Mutations in a minibinder designed against a GatB/YqeY domain-containing protein

The target, from a Paceibacterota bacterium, had the sequence: MSLQEQLMDEMKTAMKAKDLVRLNIIRLIRSEVKNFEIDHGLADDPTVEKLIKKMLNQQLDALEDFKKAGREDLINEAEAEIKVLKSYLPEQVSDQELEKFIQEFVNKSDLKDFGPLMGKITKELAAKADGSRVATMLKKVLAN

The starting design, an 88-residue minibinder, had the sequence: GRLLGLSVEEMLEYVRRTVENWKKKDPEPGKVMEKILEELEKAKSDEERLRFLEENKAKFEEELKRNPRAKAIFITMVEDFIDELRAR

This is the structural model for those sequences.
Amino acid sequence: MSLQEQLMDEMKTAMKAKDLVRLNIIRLIRSEVKNFEIDHGLADDPTVEKLIKKMLNQQLDALEDFKKAGREDLINEAEAEIKVLKSYLPEQVSDQELEKFIQEFVNKSDLKDFGPLMGKITKELAAKADGSRVATMLKKVLAN
Amino acid sequence: GRLLGLSVEEMLEYVRRTVENWKKKDPEPGKVMEKILEELEKAKSDEERLRFLEENKAKFEEELKRNPRAKAIFITMVEDFIDELRAR
């Protein structure tokens, strides 16, 4: 079952449950996918995940702004929306799993420099770890 | 695409809830959505509802363009309603 099929099934469930937060997030995802498909054709699951990750990062930035402004109502709404967005992404690797993966990758690689290693590690992990987490851990591994 | 499999009354209730929510949170796009709901409820047939939505979708997009989040949510909802009406 594709991610787009999963989103439609969950939209029907959310309608019955009267879960407006999930409904609105699914509508936003479907809108982003539609915009992508106008120019690029059918979006596969990795593409939909990438669009969802972009939306998640935008909401995380907005949450920081709401916290600075002390807007408790907007904070609570953004946190609920972030939880829903995360539920459609692959489970994130733990810090232990990430460190182990990076250490093994560096140990097996002929590459020794941060930039080339960062590029390859980020491609291998895709949506399973945020780039800032990867960068922080890679710097730690390379520093001894 | 894909159909939700909802009756017209179920779709209208869904629109009502969306309108109520948006009126509380952001009255400007909420008023646009409310006008659309009023016309859908005044319509005498599903054919009239379909014609109304099809003829006015672009106008709704223009009226909502200053709030991209509201536009994305509401236009997706309008498109779902059009699809359900066409399938009847």
């Amino acid at each position: 079952m594709s991610l787009q099929e999963q989103l439609m099934d969950e939209m029907k469930t959310a309608m019955k449950a009267k879960d407006l937060v999930r409904l609105n997030i699914i509508r936003l995802i479907r809108s982003e996918v539609k915009n992508f498909e106008i120019d690029h054709g059918l979006a596969d699951d990795p593409t939909v995940e990438k669009l969802i990750k972009k939306m998640l990062n935008q909401q995380l930035d907005a949450l920081e702004d709401f916290k600075k402004a002390g807007r408790e109502d907007l904070i609570n709404e953004a946190e609920a929306e972030i939880k829903v967005l995360k539920s459609y992404l692959p489970e994130q690797v733990s810090d232990q799993e990430l460190e182990k993966f990076i250490q093994e990758f560096v140990n097996k690689s002929d590459l020794k420099d941060f930039g080339p290693l960062m590029g390859k590690i980020t491609k291998e992990l895709a949506a399973k770890a945020d780039g800032s987490r990867v960068a922080t851990m890679l710097k730690k591994v390379l520093a001894n | 695409g894909r159909l939700l499999g909802l009756s017209v009354e179920e779709m209208l209730e869904y629109v009502r809830r969306t309108v109520e929510n948006w009126k509380k949170k952001d009255p400007e796009p909420g008023k646009v959505m409310e006008k659309i709901l009023e016309e859908l409820e005044k319509a005498k047939s599903d054919e009239e509802r379909l014609r109304f939505l099809e003829e006015n979708k672009a106008k709704f997009e223009e009226e909502l363009k200053r709030n991209p989040r509201a536009k994305a949510i509401f236009i997706t909802m309008v498109e779902d309603f059009i699809d359900e009406l066409r399938a009847r």

The site was mostly helical. Target Met8, Met11, Met15, Leu20, Leu23 and Leu28 offered nonpolar surface, interspersed with the positive side chains of Lys12, Lys18, Arg27, Arg30 and Lys34, while Glu77 and Glu81 supplied negative charge. The binder met it mainly with its N-terminal loop, helix 1 and helix 4. Nothing was measured experimentally; all structures and binding effects were computational predictions. Each round introduced mutations into the running best, initially the starting design, and was judged against it.

Round 1. L4A+D80E altered the binder's loop residue Leu4, which lay against target Met8, Met11, Lys12 and Met15, and Asp80 in helix 4, which formed a salt bridge with target Arg30. On this prediction, the pair would make binding no different, and it was not kept. Ala4 only grazed Lys12, whereas the longer Glu80 reached Met11 and paired with both Arg27 and Arg30. A loss and a gain may have cancelled, or neither may have mattered much.

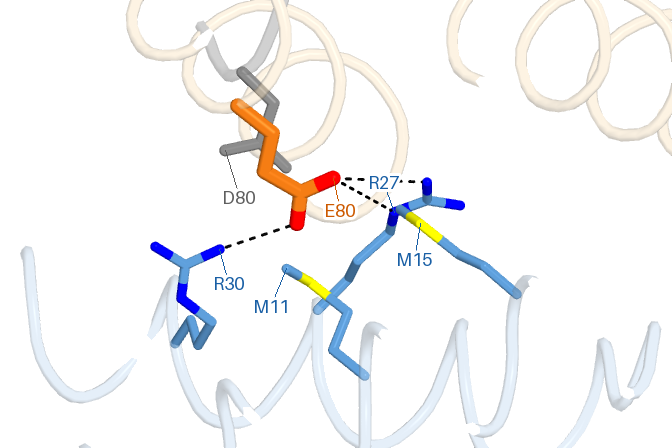
D80E with target Met11, Met15, Arg27 and Arg30; close-ups show the old side chain in gray, the new one in orange and target residues in blue. The close-ups each come from a single predicted structure, whose polar contacts are dashed; some don't hold up in repeat predictions, and the text doesn't count them.

Round 2. R17K replaced an arginine in helix 1 that rested against target Lys18 despite their shared charge. The mutation was predicted to be binding-neutral and was set aside. Lys17 made no lasting contact with the target, suggesting that the arginine's packing had offered little net benefit.

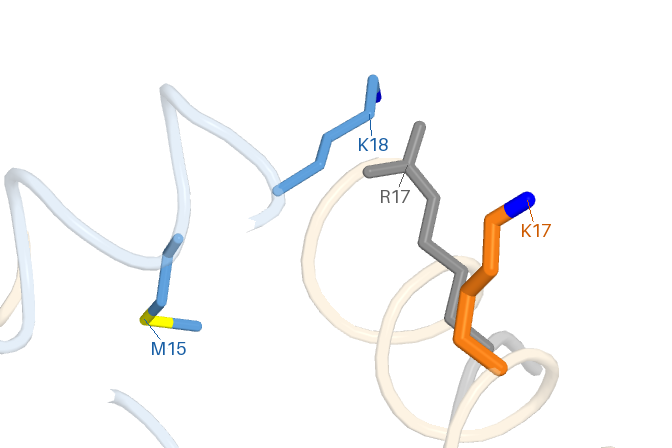
R17K with target Met15 and Lys18.

Round 3. I73Q+E79Q changed two residues of helix 4: Ile73, which sat against target Asn24, Arg27 and Leu28, and Glu79, which packed and formed a salt bridge with target Lys34. Together they made the design bind much worse in the model and were discarded. No reliable bound arrangement emerged. Placing a polar amide where isoleucine had covered Leu28 was a plausible cause, although the two mutations were not separated.

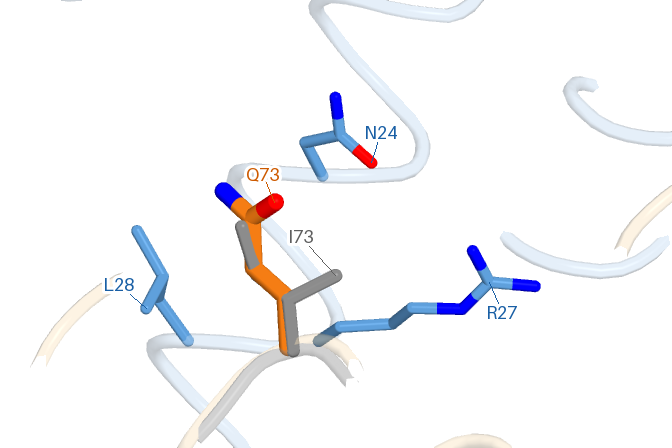
I73Q with target Asn24, Arg27 and Leu28.

Round 4. R69H+I73L changed the same isoleucine along with binder Arg69, which lay on target Leu28 and paired with Glu81. The prediction was for far weaker binding, so the starting design remained the running best. The complex could not be modelled with confidence. Histidine is shorter than arginine and mostly uncharged, and leucine branches differently from isoleucine; either could have spoiled the fit around Leu28.

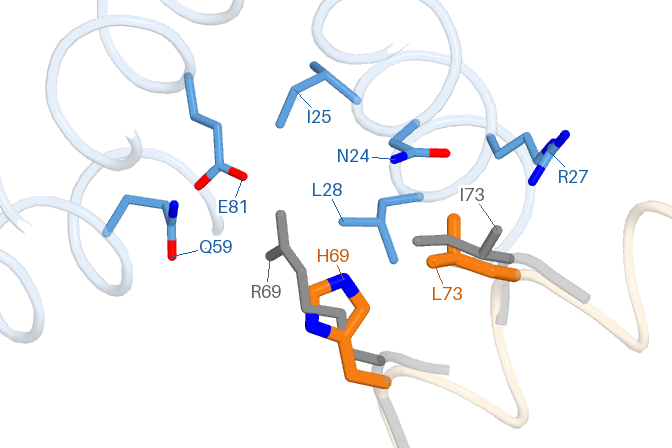
R69H+I73L with target Asn24, Arg27, Leu28 and Glu81.

Round 5. E79R reversed the charge of the glutamate paired with target Lys34. It was a computed loss for binding and was dropped. Arg79 still lay against Lys34, but without a salt bridge, and binder Lys57 no longer approached that lysine. The likely cost was the positive charge newly placed beside Lys34.

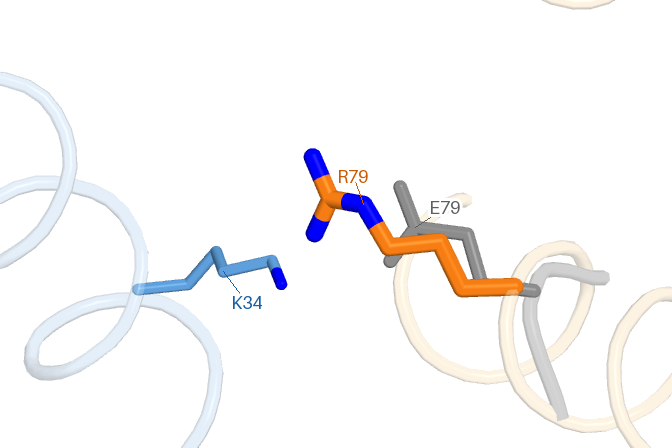
E79R with target Lys34.

Round 6. A72L enlarged an alanine in helix 4 that made only glancing contact with target Leu28 and Ser31. The mutant was predicted to bind much more poorly and was rejected. Its placement on the target was too uncertain to assign contacts. Probably the helix ran so close to the target here that leucine had no room.

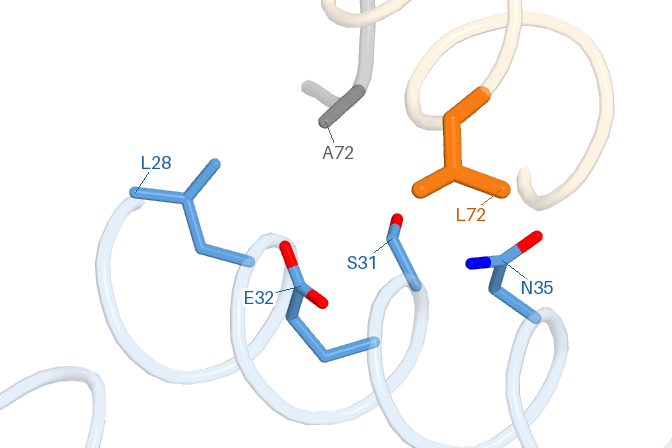
A72L with target Leu28, Ser31, Glu32 and Asn35.

Round 7. T18Y replaced a threonine in helix 1 that hydrogen-bonded to target Arg27. On this prediction, the mutation would strengthen binding, and it entered the running best. Tyr18 kept a hydrogen bond to Arg27, added one to Asn24 and packed against Leu20. A ring tipped with a hydroxyl appeared to suit this patch, where nonpolar surface adjoined polar groups.

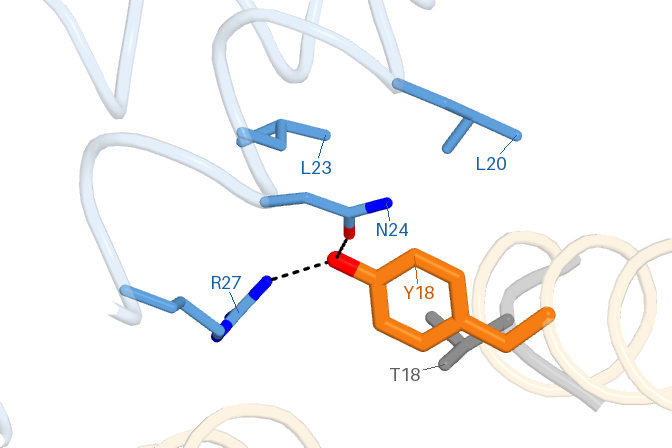
T18Y with target Leu20, Leu23, Asn24 and Arg27.

Round 8. M77W exchanged a methionine in helix 4, lying against target Arg27, for tryptophan. The result was a predicted loss for binding, and methionine stayed. Trp77 also lay against Arg27, but the backbone hydrogen bond between binder Leu3 and target Lys12 disappeared. The rigid ring may have fitted less readily than the flexible methionine and shifted the binder.

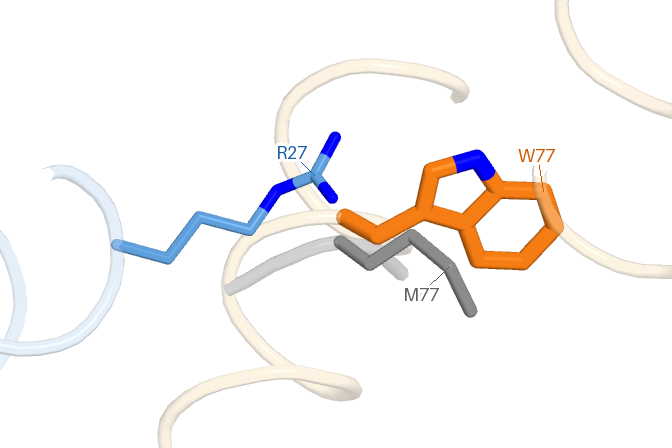
M77W with target Arg27.

Round 9. Y14E replaced a tyrosine in helix 1 that, in the running best, packed against target Met15. It made the design bind better in the model and was carried forward with T18Y. Glu14 retained the Met15 contact and formed a salt bridge with Arg27. The charge suited its surroundings, but the benefit could also have come from removing a bulky ring one helical turn from binder Tyr18.

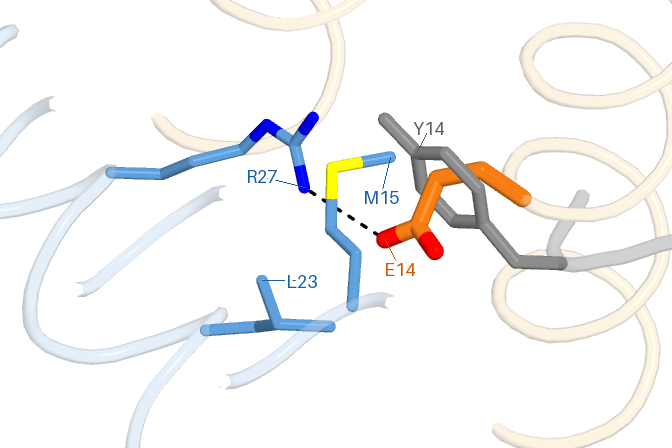
Y14E with target Met15, Leu23 and Arg27.

Round 10. E14G removed the side chain that now touched target Met15 and paired with Arg27. Predicted binding was about the same, and Glu14 was retained. Gly14 had no persistent target contact, and binder Asp80 lost a salt bridge that it had by then formed with Arg27. Since glycine served about as well as glutamate, the preceding gain probably owed more to removing tyrosine than to adding charge.

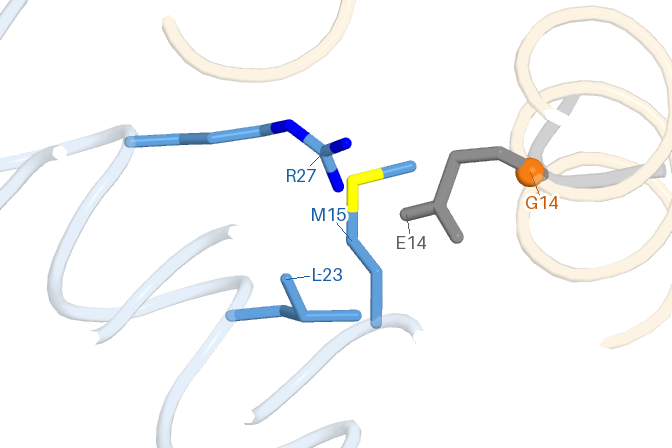
E14G with target Met15, Leu23 and Arg27.

Round 11. R17E reversed the charge of binder Arg17, which now lay against target Leu20 as well as the positive Lys18. The mutation was binding-neutral by computation and was not adopted. Glu17 formed a salt bridge with Lys18 but no longer packed on either residue. The ion pair may simply have offset the lost packing.

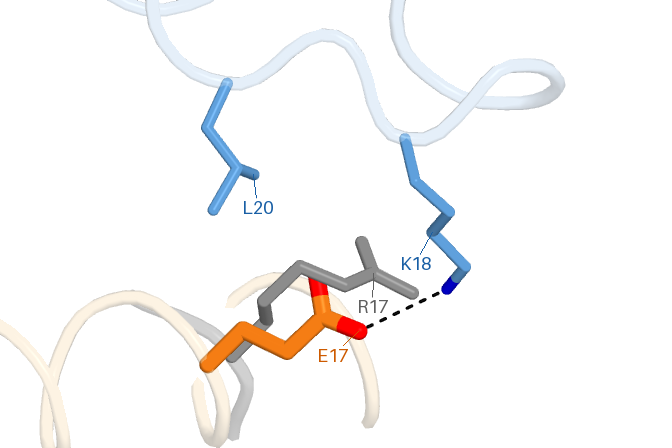
R17E with target Lys18 and Leu20.

Round 12. E79A shortened the glutamate that packed and paired with target Lys34. The design was expected to bind no differently, and the running best stood. Ala79 scarcely reached Lys34, while binder Asn21 gained contact with target Leu20. The salt bridge thus seemed dispensable, which pointed to the added positive charge in round 5, and towards Ile73 in round 3, as the likelier problems.

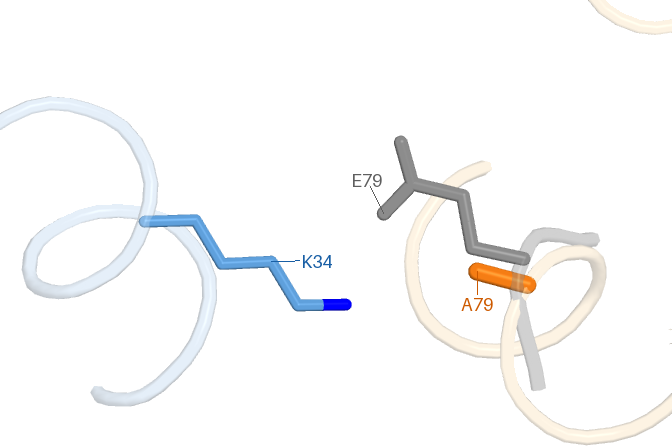
E79A with target Lys34.

Round 13. M77R put a charged residue in place of the methionine resting on target Arg27. On this prediction, binding would be far weaker, and the mutation was discarded. Arg77 still packed against Arg27, bringing like charges together. Binder Thr76 gained hydrogen bonds to Arg27 and contact with Ser31, but these apparently could not make up for the repulsion.

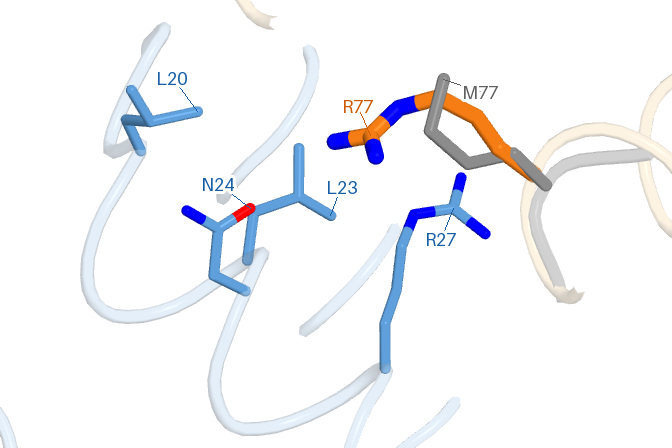
M77R with target Leu20, Leu23, Asn24 and Arg27.

Round 14. L4I+R17H changed Leu4, then touching target Met8 and Met11, and Arg17, which lay on target Lys18 and Leu20. The pair was modelled as binding-neutral and was not kept. Ile4 held both methionines and added Lys12, while His17 preserved the packing without the charge clash. Elsewhere, binder Gly5 gained a backbone hydrogen bond to Lys12, Glu14 and Tyr18 reached target Leu23, and Thr76 stopped packing on Arg27. The contacts did not explain why these changes brought no net gain.

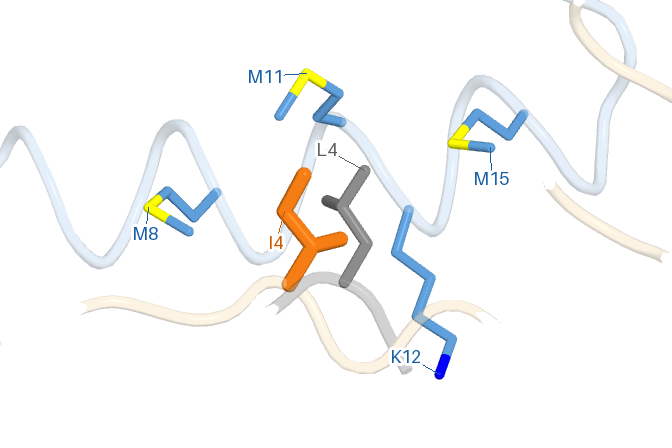
L4I with target Met8, Met11, Lys12 and Met15.

Round 15. R17M+T76S replaced the same arginine beside target Lys18 and Leu20, together with Thr76 in helix 4, which packed on target Arg27 and Arg30. The pair improved the design's predicted binding, and both mutations joined the running best. Met17 covered Lys18 and Leu20 without a charge, while Ser76 packed on Arg27 and hydrogen-bonded to it, including through backbone. Binder Glu13 now paired with Lys18, Glu14 reached Leu23 and Leu6 touched Lys12. Nonpolar packing at 17 or a closer approach at 76 could have helped, but neither mutation was tested alone.

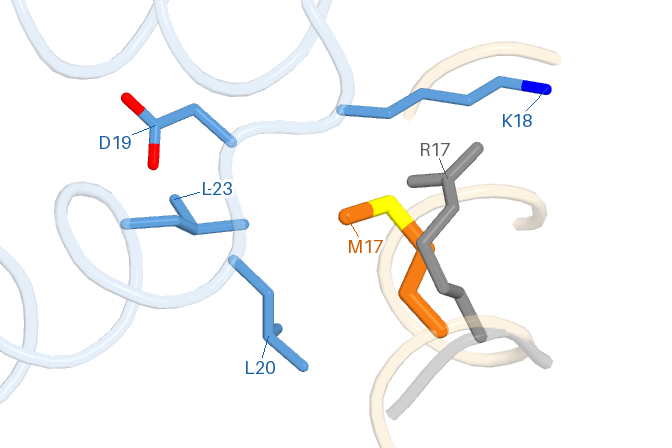
R17M with target Lys18, Asp19, Leu20 and Leu23.

Round 16. L6F+M17R enlarged the loop leucine lying on target Lys12 and Met15, and restored arginine where Met17 covered target Lys18 and Leu20. This was a loss for binding in the model, and neither mutation was retained. Phe6 kept the leucine's partners, but Arg17 missed Leu20 and again placed positive charge beside Lys18. Binder Glu13 lost its salt bridge to Lys18, and Tyr18 its contact with Leu23. The arginine seemed the likelier cause, though an effect of Phe6 could not be excluded.

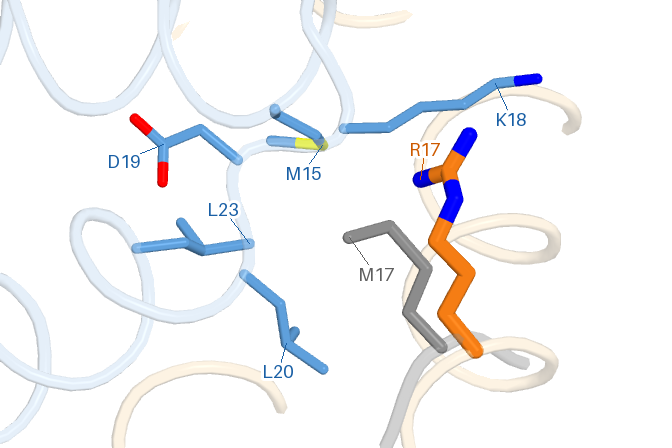
M17R with target Met15, Lys18, Leu20 and Leu23.

Round 17. N21D added a negative charge to a helix 1 residue that touched target Leu20. It left the design's computed binding essentially unchanged, so asparagine stayed. Asp21 made the same contact, presumably because its shape was similar, and its charge found no partner on the target.

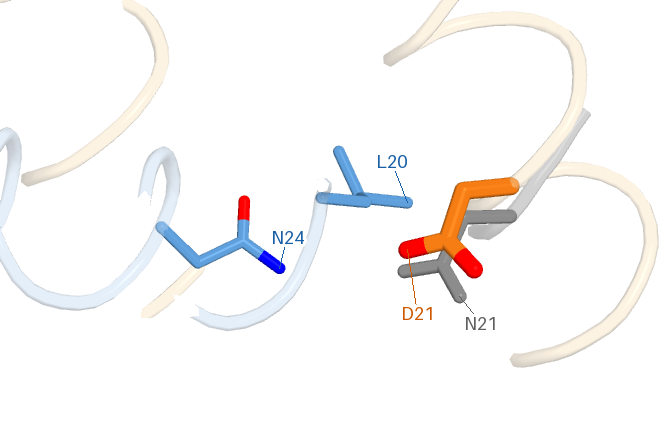
N21D with target Leu20 and Asn24.

Round 18. L6W+A72S changed Leu6, on target Lys12 and Met15, and Ala72, which brushed target Arg27, Leu28 and Ser31. On this prediction, the pair would make little difference to binding, and it was not carried forward. Trp6 extended the packing to Met11, while Ser72 stayed in light contact with Leu28 and Ser31. Binder Arg2 paired with target Glu37, and binder Glu10 paired with Lys12 and touched Met15, which Glu14 released. The loop apparently had room for a large ring, and serine seemed small enough for position 72.

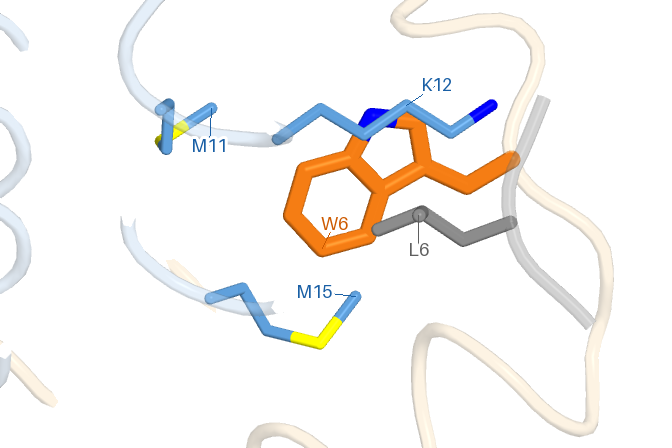
L6W with target Met11, Lys12 and Met15.

The best design overall was that of round 15, carrying Y14E+R17M+T18Y+T76S. It had a confidently modelled interface and was predicted to bind far better than the starting design.

Its sequence was: GRLLGLSVEEMLEEVRMYVENWKKKDPEPGKVMEKILEELEKAKSDEERLRFLEENKAKFEEELKRNPRAKAIFISMVEDFIDELRAR

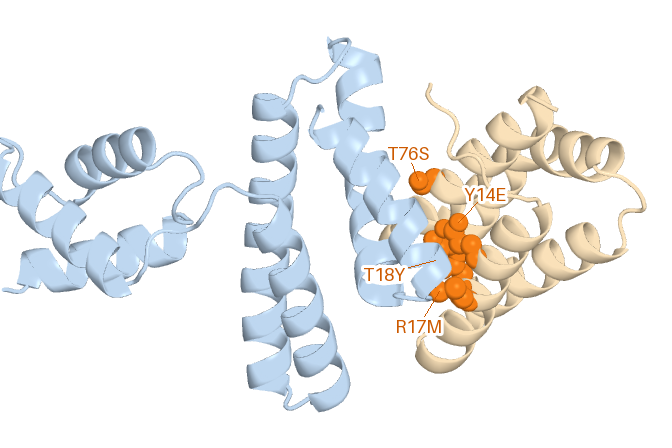
The final complex, with the target in pale blue, the binder in pale orange and the side chains that differ from the start as orange spheres.

Taken together, the predictions favored a closely fitted helix 4 across target Arg27 and Leu28. They called for a small residue at binder position 72, alanine or serine rather than leucine, and for flexible, uncharged methionine at 77 rather than tryptophan or arginine. Ile73 and Arg69 appeared worth preserving, although the evidence came only from paired mutations. Ser76 hydrogen-bonded to Arg27, and Asp80 paired with Arg27 and Arg30.

On helix 1, the predictions favored tyrosine at 18, which in the final model covered target Leu20 and Leu23, with glutamate or glycine rather than another tyrosine at 14. Methionine at 17 was favored in combination with Ser76. The loop covered target Met8, Met11 and Met15 with nonpolar residues at 4 and 6, but seemed tolerant of their size. Individual salt bridges from positions 14, 17 and 79 offered little predicted advantage. The features to avoid were positive charge against target Arg27 or Lys34, and extra bulk where helix 4 met the target.